Interviewer: The target is the preprotein translocase subunit SecB from Ignavibacteria: MNKETKKPKISPEDYKKILQGLELISISLKESKTFINVDITPPTELSIQIKDEASYKIKEEGIVFVFQKYNIDARKPQSKTRFIQLEVTFLVKVYSKEIFTEDFFDVYKNISLHLNTWPYLREFVNQITSRMNVPPLTLPFYKTP

The starting design is a 71-residue minibinder: MNKLEYEAGPYKVTQYTDRDLAKPIEFLMEVGGMTVQEVKNLFEESFGYSISGEDDLESALEELEKYVRSQ

Co-folded model of the target and the binder:
Amino acid sequence: MNKETKKPKISPEDYKKILQGLELISISLKESKTFINVDITPPTELSIQIKDEASYKIKEEGIVFVFQKYNIDARKPQSKTRFIQLEVTFLVKVYSKEIFTEDFFDVYKNISLHLNTWPYLREFVNQITSRMNVPPLTLPFYKTP
Amino acid sequence: MNKLEYEAGPYKVTQYTDRDLAKPIEFLMEVGGMTVQEVKNLFEESFGYSISGEDDLESALEELEKYVRSQ
């Protein structure tokens, strides 16, 4: 049943064990696409939508490649006119002492992966907007409701 | 959907994200019996010294703690 009350399949104890067995090897830029609309006056009141998606691959001997993609669409409020569009995929390489399972990843991608990659996204957005010759945009600390 | 309003330099921003970090952290704290400090230690130990997300984690845990306390 696909109701929204579905609980994670992994137990909190198993999640903790696997997470404690992870070692970060690196976080790097895999690919990006950037766009700025030069036909409008750069706005300073922005509506920004950020979407993300993630996947992973087991490479060898406990080596896991995790892919975190962010899509950022900045527009004038209440407008369909795009100002800036950014797509960026980060590659997070980890060593996993424990078996890295899909049940673990289903929780990991919503917590640890965001916490690890959001600062890299913040830096990326700041630098790219600076290179686009608009006031640099710095994303805030990661917050939840 | 998560909505956040803030000012960043000359920008006035309304930001929308689809993810809700509170539910997964709530899972660790309430079902797993972990304190805020234990969750923080878990993430720091798991990612070593080069993780630059510590302030983001603290911000998220503070907001989650306020949310949970409101029942």
């Amino acid at each position: 049943m696909n109701k929204e009350t579905k609980k994670p399949k992994i137990s909190p104890e198993d999640y903790k064990k696997i997470l404690q067995g992870l070692e970060l090897i690196s976080i790097s830029l895999k690919e990006s696409k950037t766009f700025i609309n030069v036909d409008i006056t750069p706005p300073t009141e922005l509506s920004i939508q950020i979407k993300d998606e993630a996947s992973y691959k087991i490479k060898e001997e406990g080596i896991v490649f995790v892919f975190q993609k962010y899509n950022i669409d900045a527009r004038k409020p209440q407008s369909k006119t795009r100002f800036i569009q950014l797509e960026v995929t980060f590659l997070v390489k980890v060593y996993s002492k424990e078996i890295f399972t899909e049940d673990f990843f289903d929780v990991y991608k919503n917590i640890s992966l965001h916490l690890n990659t959001w600062p890299y996204l913040r830096e990326f957005v700041n630098q790219i907007t600076s290179r686009m010759n608009v006031p640099p945009l710095t994303l805030p600390f990661y917050k939840t409701p | 959907m998560n909505k956040l309003e803030y000012e960043a330099g000359p920008y006035k921003v309304t930001q929308y994200t689809d993810r809700d970090l509170a539910k997964p952290i709530e899972f660790l704290m309430e079902v797993g019996g972990m304190t805020v400090q234990e969750v923080k230690n878990l993430f720091e130990e798991s990612f070593g010294y080069s993780i630059s997300g510590e302030d983001d984690l603290e911000s998220a845990l503070e907001e989650l703690e306020k949310y949970v306390r409101s029942q």

How does it sit?

Designer: The binder's second strand pairs with the target's backbone from T44 to I50. Its first two helices rest against target Y15, L19 and I111, while its first strand and third helix meet the target's tail. All structures and binding outcomes here are computed, not measured.

Interviewer: Take L21T/I51M/D56N. Binder L21 lies against target I111, Y142 and T144, I51 grazes target L24, and D56 forms a salt bridge with target R122. Does this hurt or help?

Designer: It probably hurts predicted binding. No reliable pose emerges, perhaps because both a nonpolar contact and a charge pair are sacrificed.

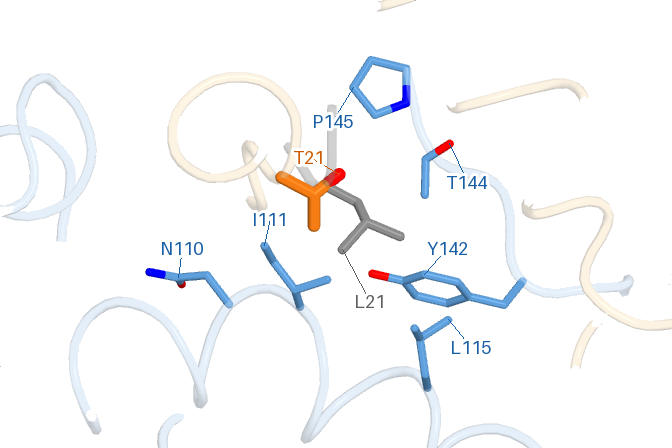
L21T beside target I111, Y142 and T144, with old side chains gray, new ones orange and target residues blue. These views use one predicted model apiece and draw its polar contacts as dashes; the text follows the consensus of the predictions, so the two can differ.

Interviewer: Would N2F/F43Q bind better or worse? Binder N2 touches target P145, and F43, in helix 2, covers target L19 and I111.

Designer: Worse, by prediction, and its placement is uncertain. Glutamine may be too polar for that greasy patch.

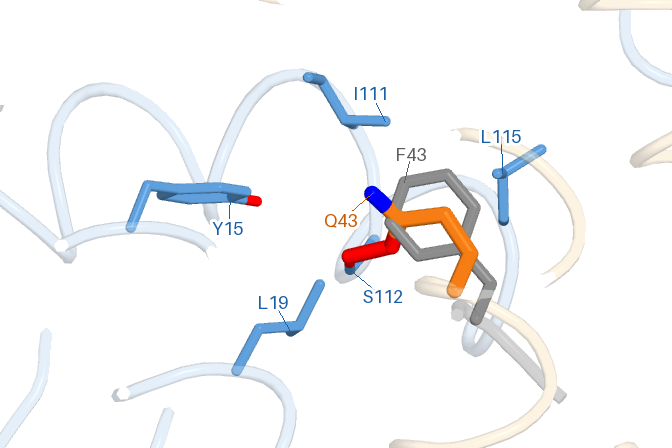
F43Q near target L19 and I111.

Interviewer: Is L4V/M34I/E63Q an improvement? Binder L4 rests on target P140, M34 has no steady partner, and E63 skims target T144.

Designer: No, a predicted step backward, with no dependable pose. Valine might fall short of the proline, but no mutation is isolated.

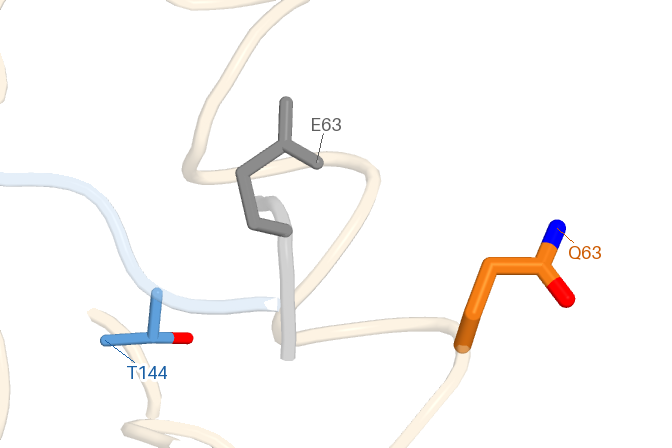
E63Q near target T144, overlaid on the earlier pose.

Interviewer: Which way does T14W/S46Q/F47I move binding? Binder T14 pairs with target L46 and I48, S46 hydrogen-bonds to target L19's backbone, and F47 meets target S112 and N116.

Designer: Downward, in the prediction. The complex is unresolved; reshaping two neighbors in helix 2 may spoil its fit.

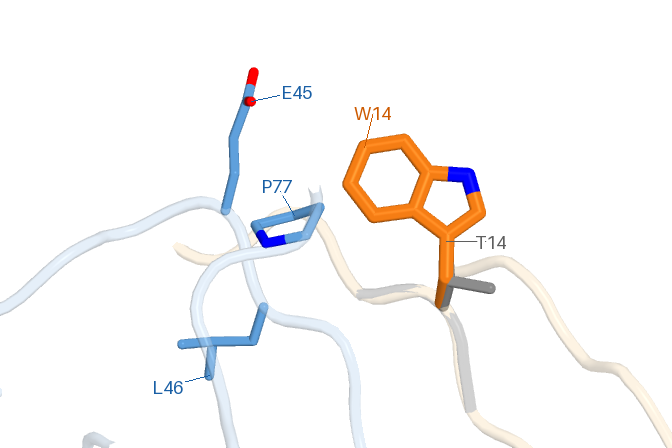
T14W near target E45, L46 and P77.

Interviewer: Does V13T/F47Y/D55E weaken it? Binder V13 contacts target I48, F47 again target S112 and N116, and D55 target F141.

Designer: Yes, it's predicted weaker and has no trustworthy pose. The two added hydroxyls may be costly to bury.

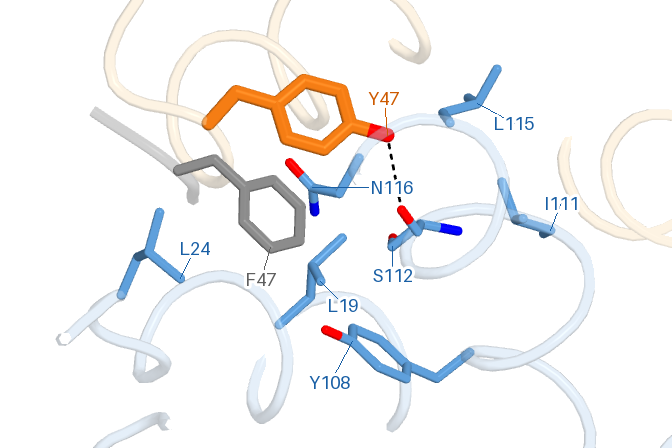
F47Y near target S112, L115 and N116.

Interviewer: Does Y6F/I25Y/F43G help or hurt? Binder Y6 lies on target P140, while I25 and F43 share target I111.

Designer: It hurts badly in the model, leaving no clear pose. Glycine removes F43's ring and probably loosens the helix.

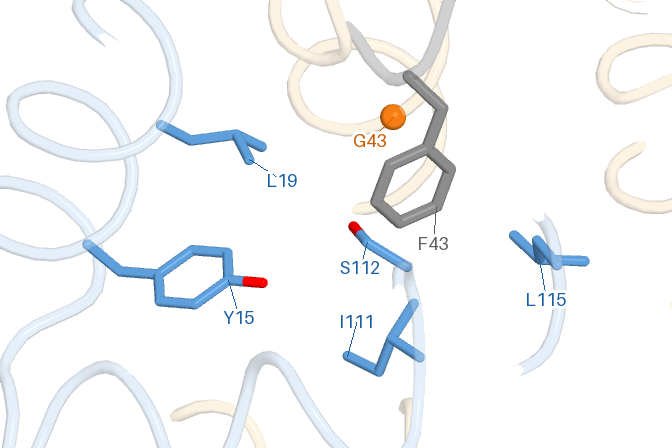
F43G near target L19 and I111.

Interviewer: Should I order Y6D/D55E/L57T? Binder Y6 and D55 touch target P140 and F141 respectively, and L57 brushes target L115.

Designer: Expected binding drops sharply, and the pose is uncertain. Aspartate likely can't replace an aromatic face against proline.

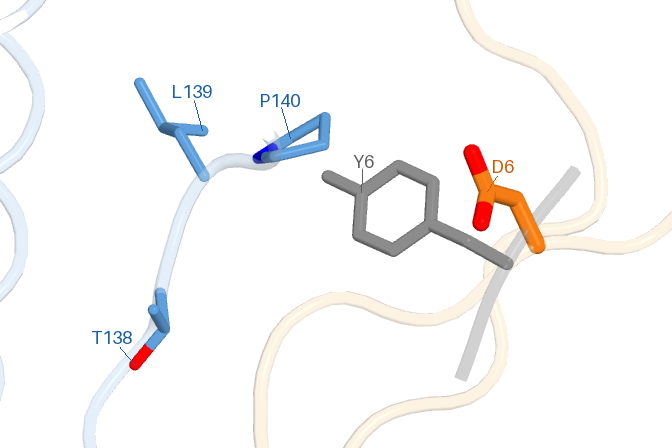
Y6D near target T138, L139 and P140.

Interviewer: Does P24D/Y49H/I51P improve things? Binder P24, in helix 1, touches target N110 and I111. In the loop after helix 2, Y49 lacks a steady partner and I51 grazes target L24.

Designer: Yes, a large predicted improvement, making this the best design so far. The pose shifts. Binder D24 hydrogen-bonds to target Y142, H49 touches target L24 and bonds through its backbone to target Y120, and P51 leans on Y120. These anchors plausibly outweigh binder R19's lost salt bridge to target D52, though the credit can't be divided.

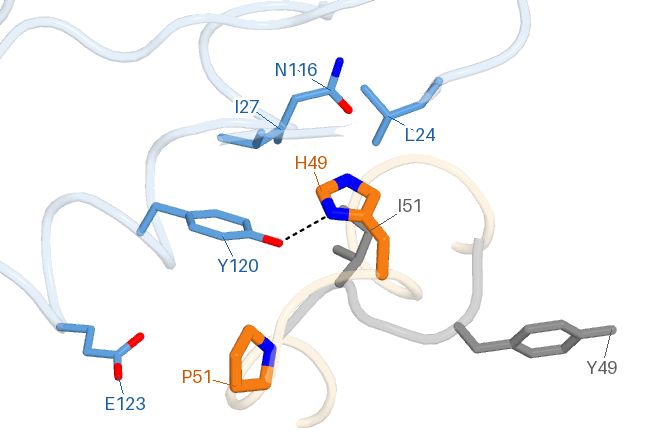
Y49H and I51P near target L24 and Y120, with the old binder overlaid on the new pose.

Interviewer: Building on that, where does Y6L/L28E take binding? Binder Y6 covers target P140, and L28, in helix 1, target I111.

Designer: Steeply downward, as modelled, with no settled pose. A charge against isoleucine is a likely liability.

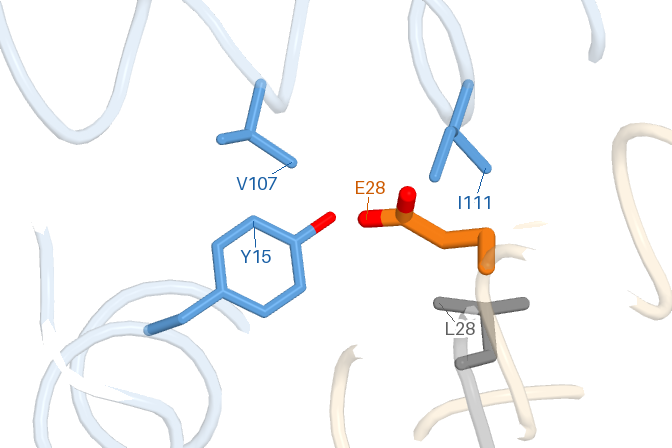
L28E near target Y15, V107 and I111, overlaid on the earlier pose.

Interviewer: Is M1I/V13T/F27M weaker? Binder M1 skims target Q49 to K51, V13 meets target I48, and F27 spans target P8, V107 and I111.

Designer: Much weaker, by prediction. Binder T13 still reaches target I48, but M27 only brushes target N110, suggesting that the broad ring matters.

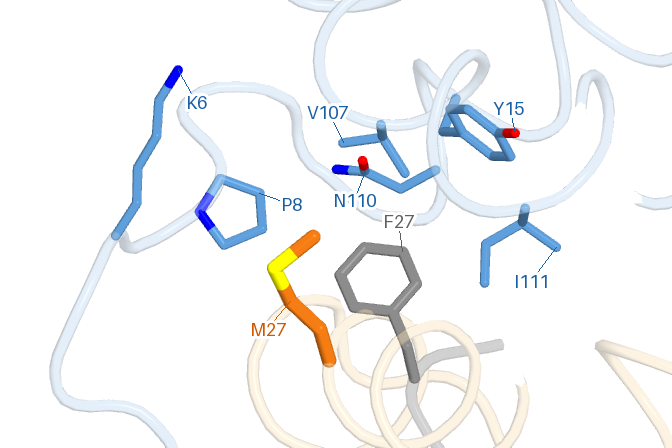
F27M near target P8, V107, N110 and I111.

Interviewer: Does Y11R/A22G hurt or help? Binder Y11, on the pairing strand, nestles among target T44, L46, P135 and L137, and A22 touches target T144.

Designer: It hurts predicted binding. Binder R11 keeps a hydrogen bond to target P135's backbone but loses T44 and L137, while G22 keeps only its backbone bond to target T144. Thinner packing may be the cost.

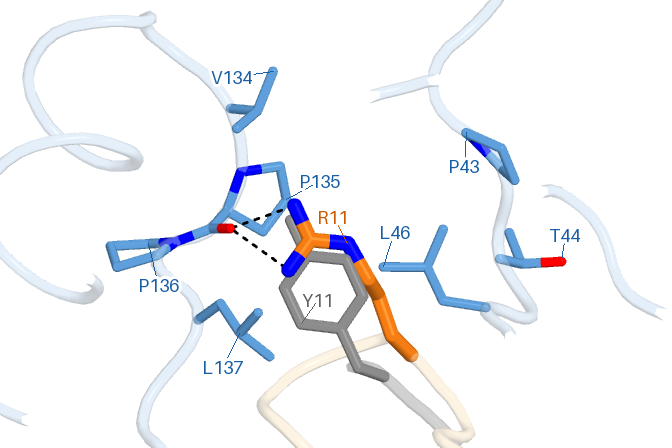
Y11R among target T44, L46, P135 and L137.

Interviewer: Better or worse with Q15F/D24L/F27Y? Binder Q15 sits between target I50 and P140, D24 bonds to target Y142, and F27 covers target P8, V107 and I111.

Designer: Far worse, the prediction says. Binder F15 adds target I48 and W118, but L24 can't make the hydrogen bond and Y27 retains only target I111. Those losses may dominate.

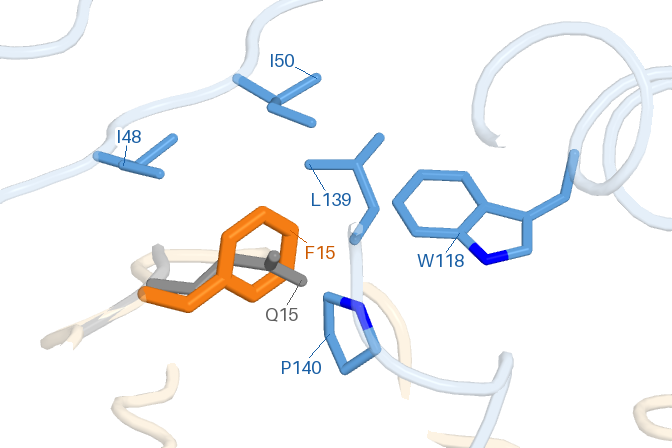
Q15F near target I48, I50, W118 and P140.

Interviewer: Is T17M/L28F an advance? Binder T17 touches target I50, and L28 target I111.

Designer: No, a big predicted setback. Binder M17 gains target W118, and F28 gains target P12 and Y15, yet binder L21 loses target Y142 and K143. The added bulk may displace existing contacts.

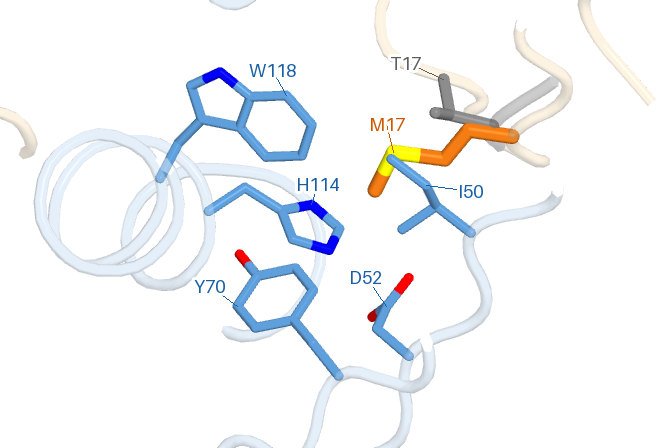
T17M near target I50 and W118.

Interviewer: Which direction for V13E/L28K/E63D? Binder V13 and L28 contact target I48 and I111 respectively, and E63 now hydrogen-bonds to target T144.

Designer: Far downward in the model, without a credible pose. Two nonpolar contacts become charged, which likely makes them hard to bury.

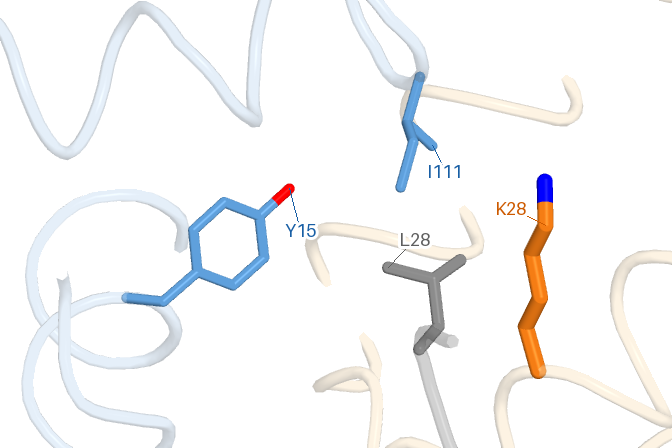
L28K near target Y15 and I111, overlaid on the earlier pose.

Interviewer: Does D24W/S52K make a weaker binder? Binder D24 bonds to target Y142, and S52, in a loop, to target R122.

Designer: Yes, predicted to be much weaker. Binder W24 lies on target N110 and I111, and K52 forms a salt bridge with target E123. That apparently doesn't repay the lost bonds to target Y142 and R122.

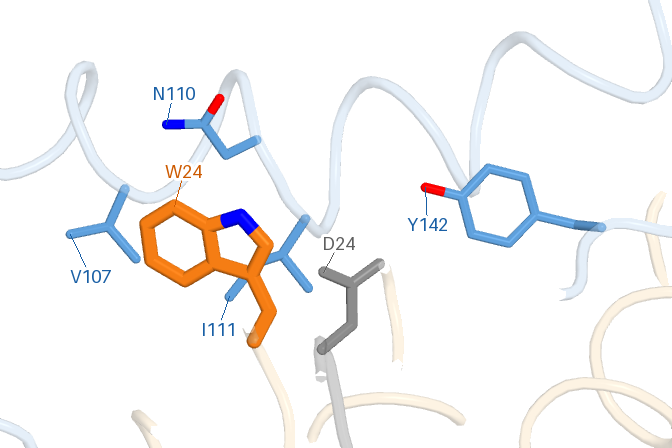
D24W near target N110, I111 and Y142.

Interviewer: Help or harm from Q15L/R19L? Binder Q15 touches target I50 and P140, and R19, in the loop after it, target W118 and Y142.

Designer: It helps predicted binding, and becomes the best design so far. Binder L15 adds target I48, and L19 adds target H114. Leucine probably suits these largely nonpolar surroundings, especially as the arginine has no salt bridge left to lose.

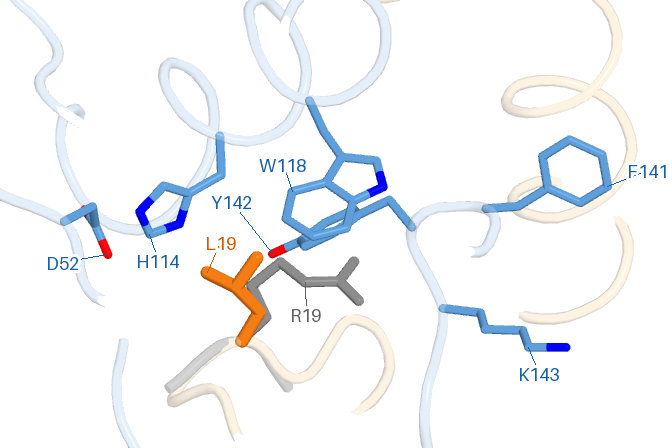
R19L near target H114, W118 and Y142.

Interviewer: Would you order K3L/D24H/S52N over that? Binder K3 grazes target P145, D24 bonds to target Y142, and S52 to target R122 and E123.

Designer: No, expected binding drops. Binder H24 keeps its bond and adds one to target N110's backbone, but N52 merely brushes target E123. Losing serine's bonds is the likelier cause.

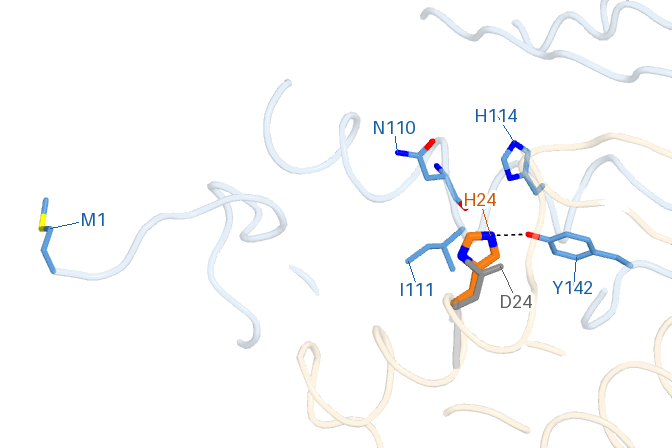
D24H near target N110, I111 and Y142.

Interviewer: Does L15K/S50E improve on the best design so far? Binder L15 contacts target I48, I50 and P140, and S50, in a loop, target P119 and Y120.

Designer: No, it's a large predicted step back, with no reliable pose. Both mutations put charges against mostly nonpolar surfaces, probably a poor match.

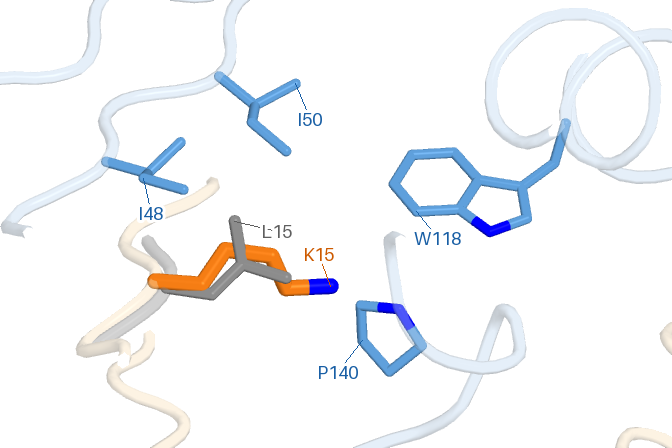
L15K near target I48, I50, W118 and P140.

Interviewer: Where does V31N/G32I/E63V move binding? Binder V31 and G32, in helix 1, skim target P12, G32 also skims target K16, and E63 bonds to target T144.

Designer: Upward, by prediction, so all three are kept. Binder I32 settles against target Y15 and K16, while N31 and V63 make only glancing contact. Filling the space beside glycine plausibly outweighs the lost hydrogen bond.

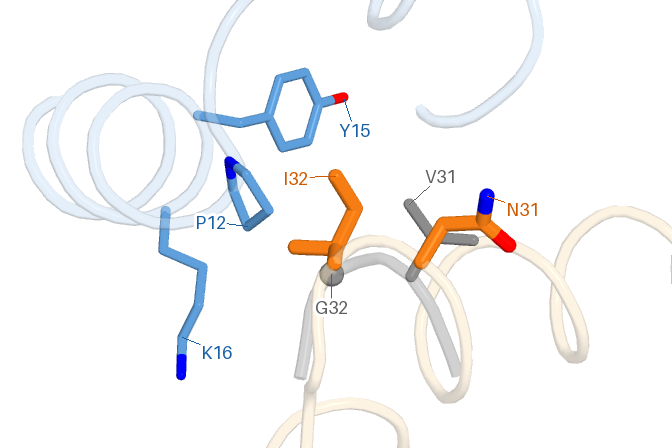
G32I and V31N near target P12, Y15 and K16.

Interviewer: Which candidate is best overall?

Designer: That last one, carrying Q15L/R19L/P24D/V31N/G32I/Y49H/I51P/E63V. Its modelled interface is confident, and its predicted binding is far better than the starting design's: MNKLEYEAGPYKVTLYTDLDLAKDIEFLMENIGMTVQEVKNLFEESFGHSPSGEDDLESALEVLEKYVRSQ

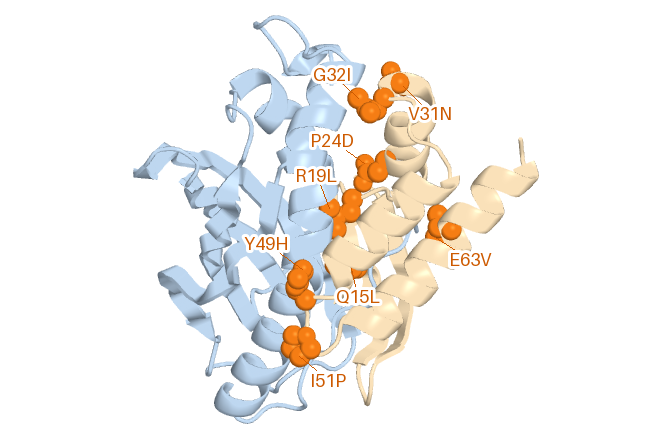
The final complex, with the target pale blue, the binder pale orange and changed side chains as orange spheres.

Interviewer: So what does this target want?

Designer: The predictions favor a strand paired along target T44 to I50, with nonpolar support: binder Y11 against target L46 and P135, V13 and L15 on target I48, and L19 on target W118 and Y142. Binder L4 and Y6 cover target P140. On the helices, they favor binder F27 and L28 at target I111, I32 at target Y15, and F43 and F47 at target L115.

They also favor a few polar anchors: binder D24 to target Y142, H49's backbone to target Y120, and a small S52 and acidic D56 to target R122. They disfavor charges at binder positions 13, 15 and 28, stripping the rings from 6, 11, 27 or 43, and bulk that gains new contacts at the expense of established ones. Since every candidate combines mutations, each single-position preference remains an inference.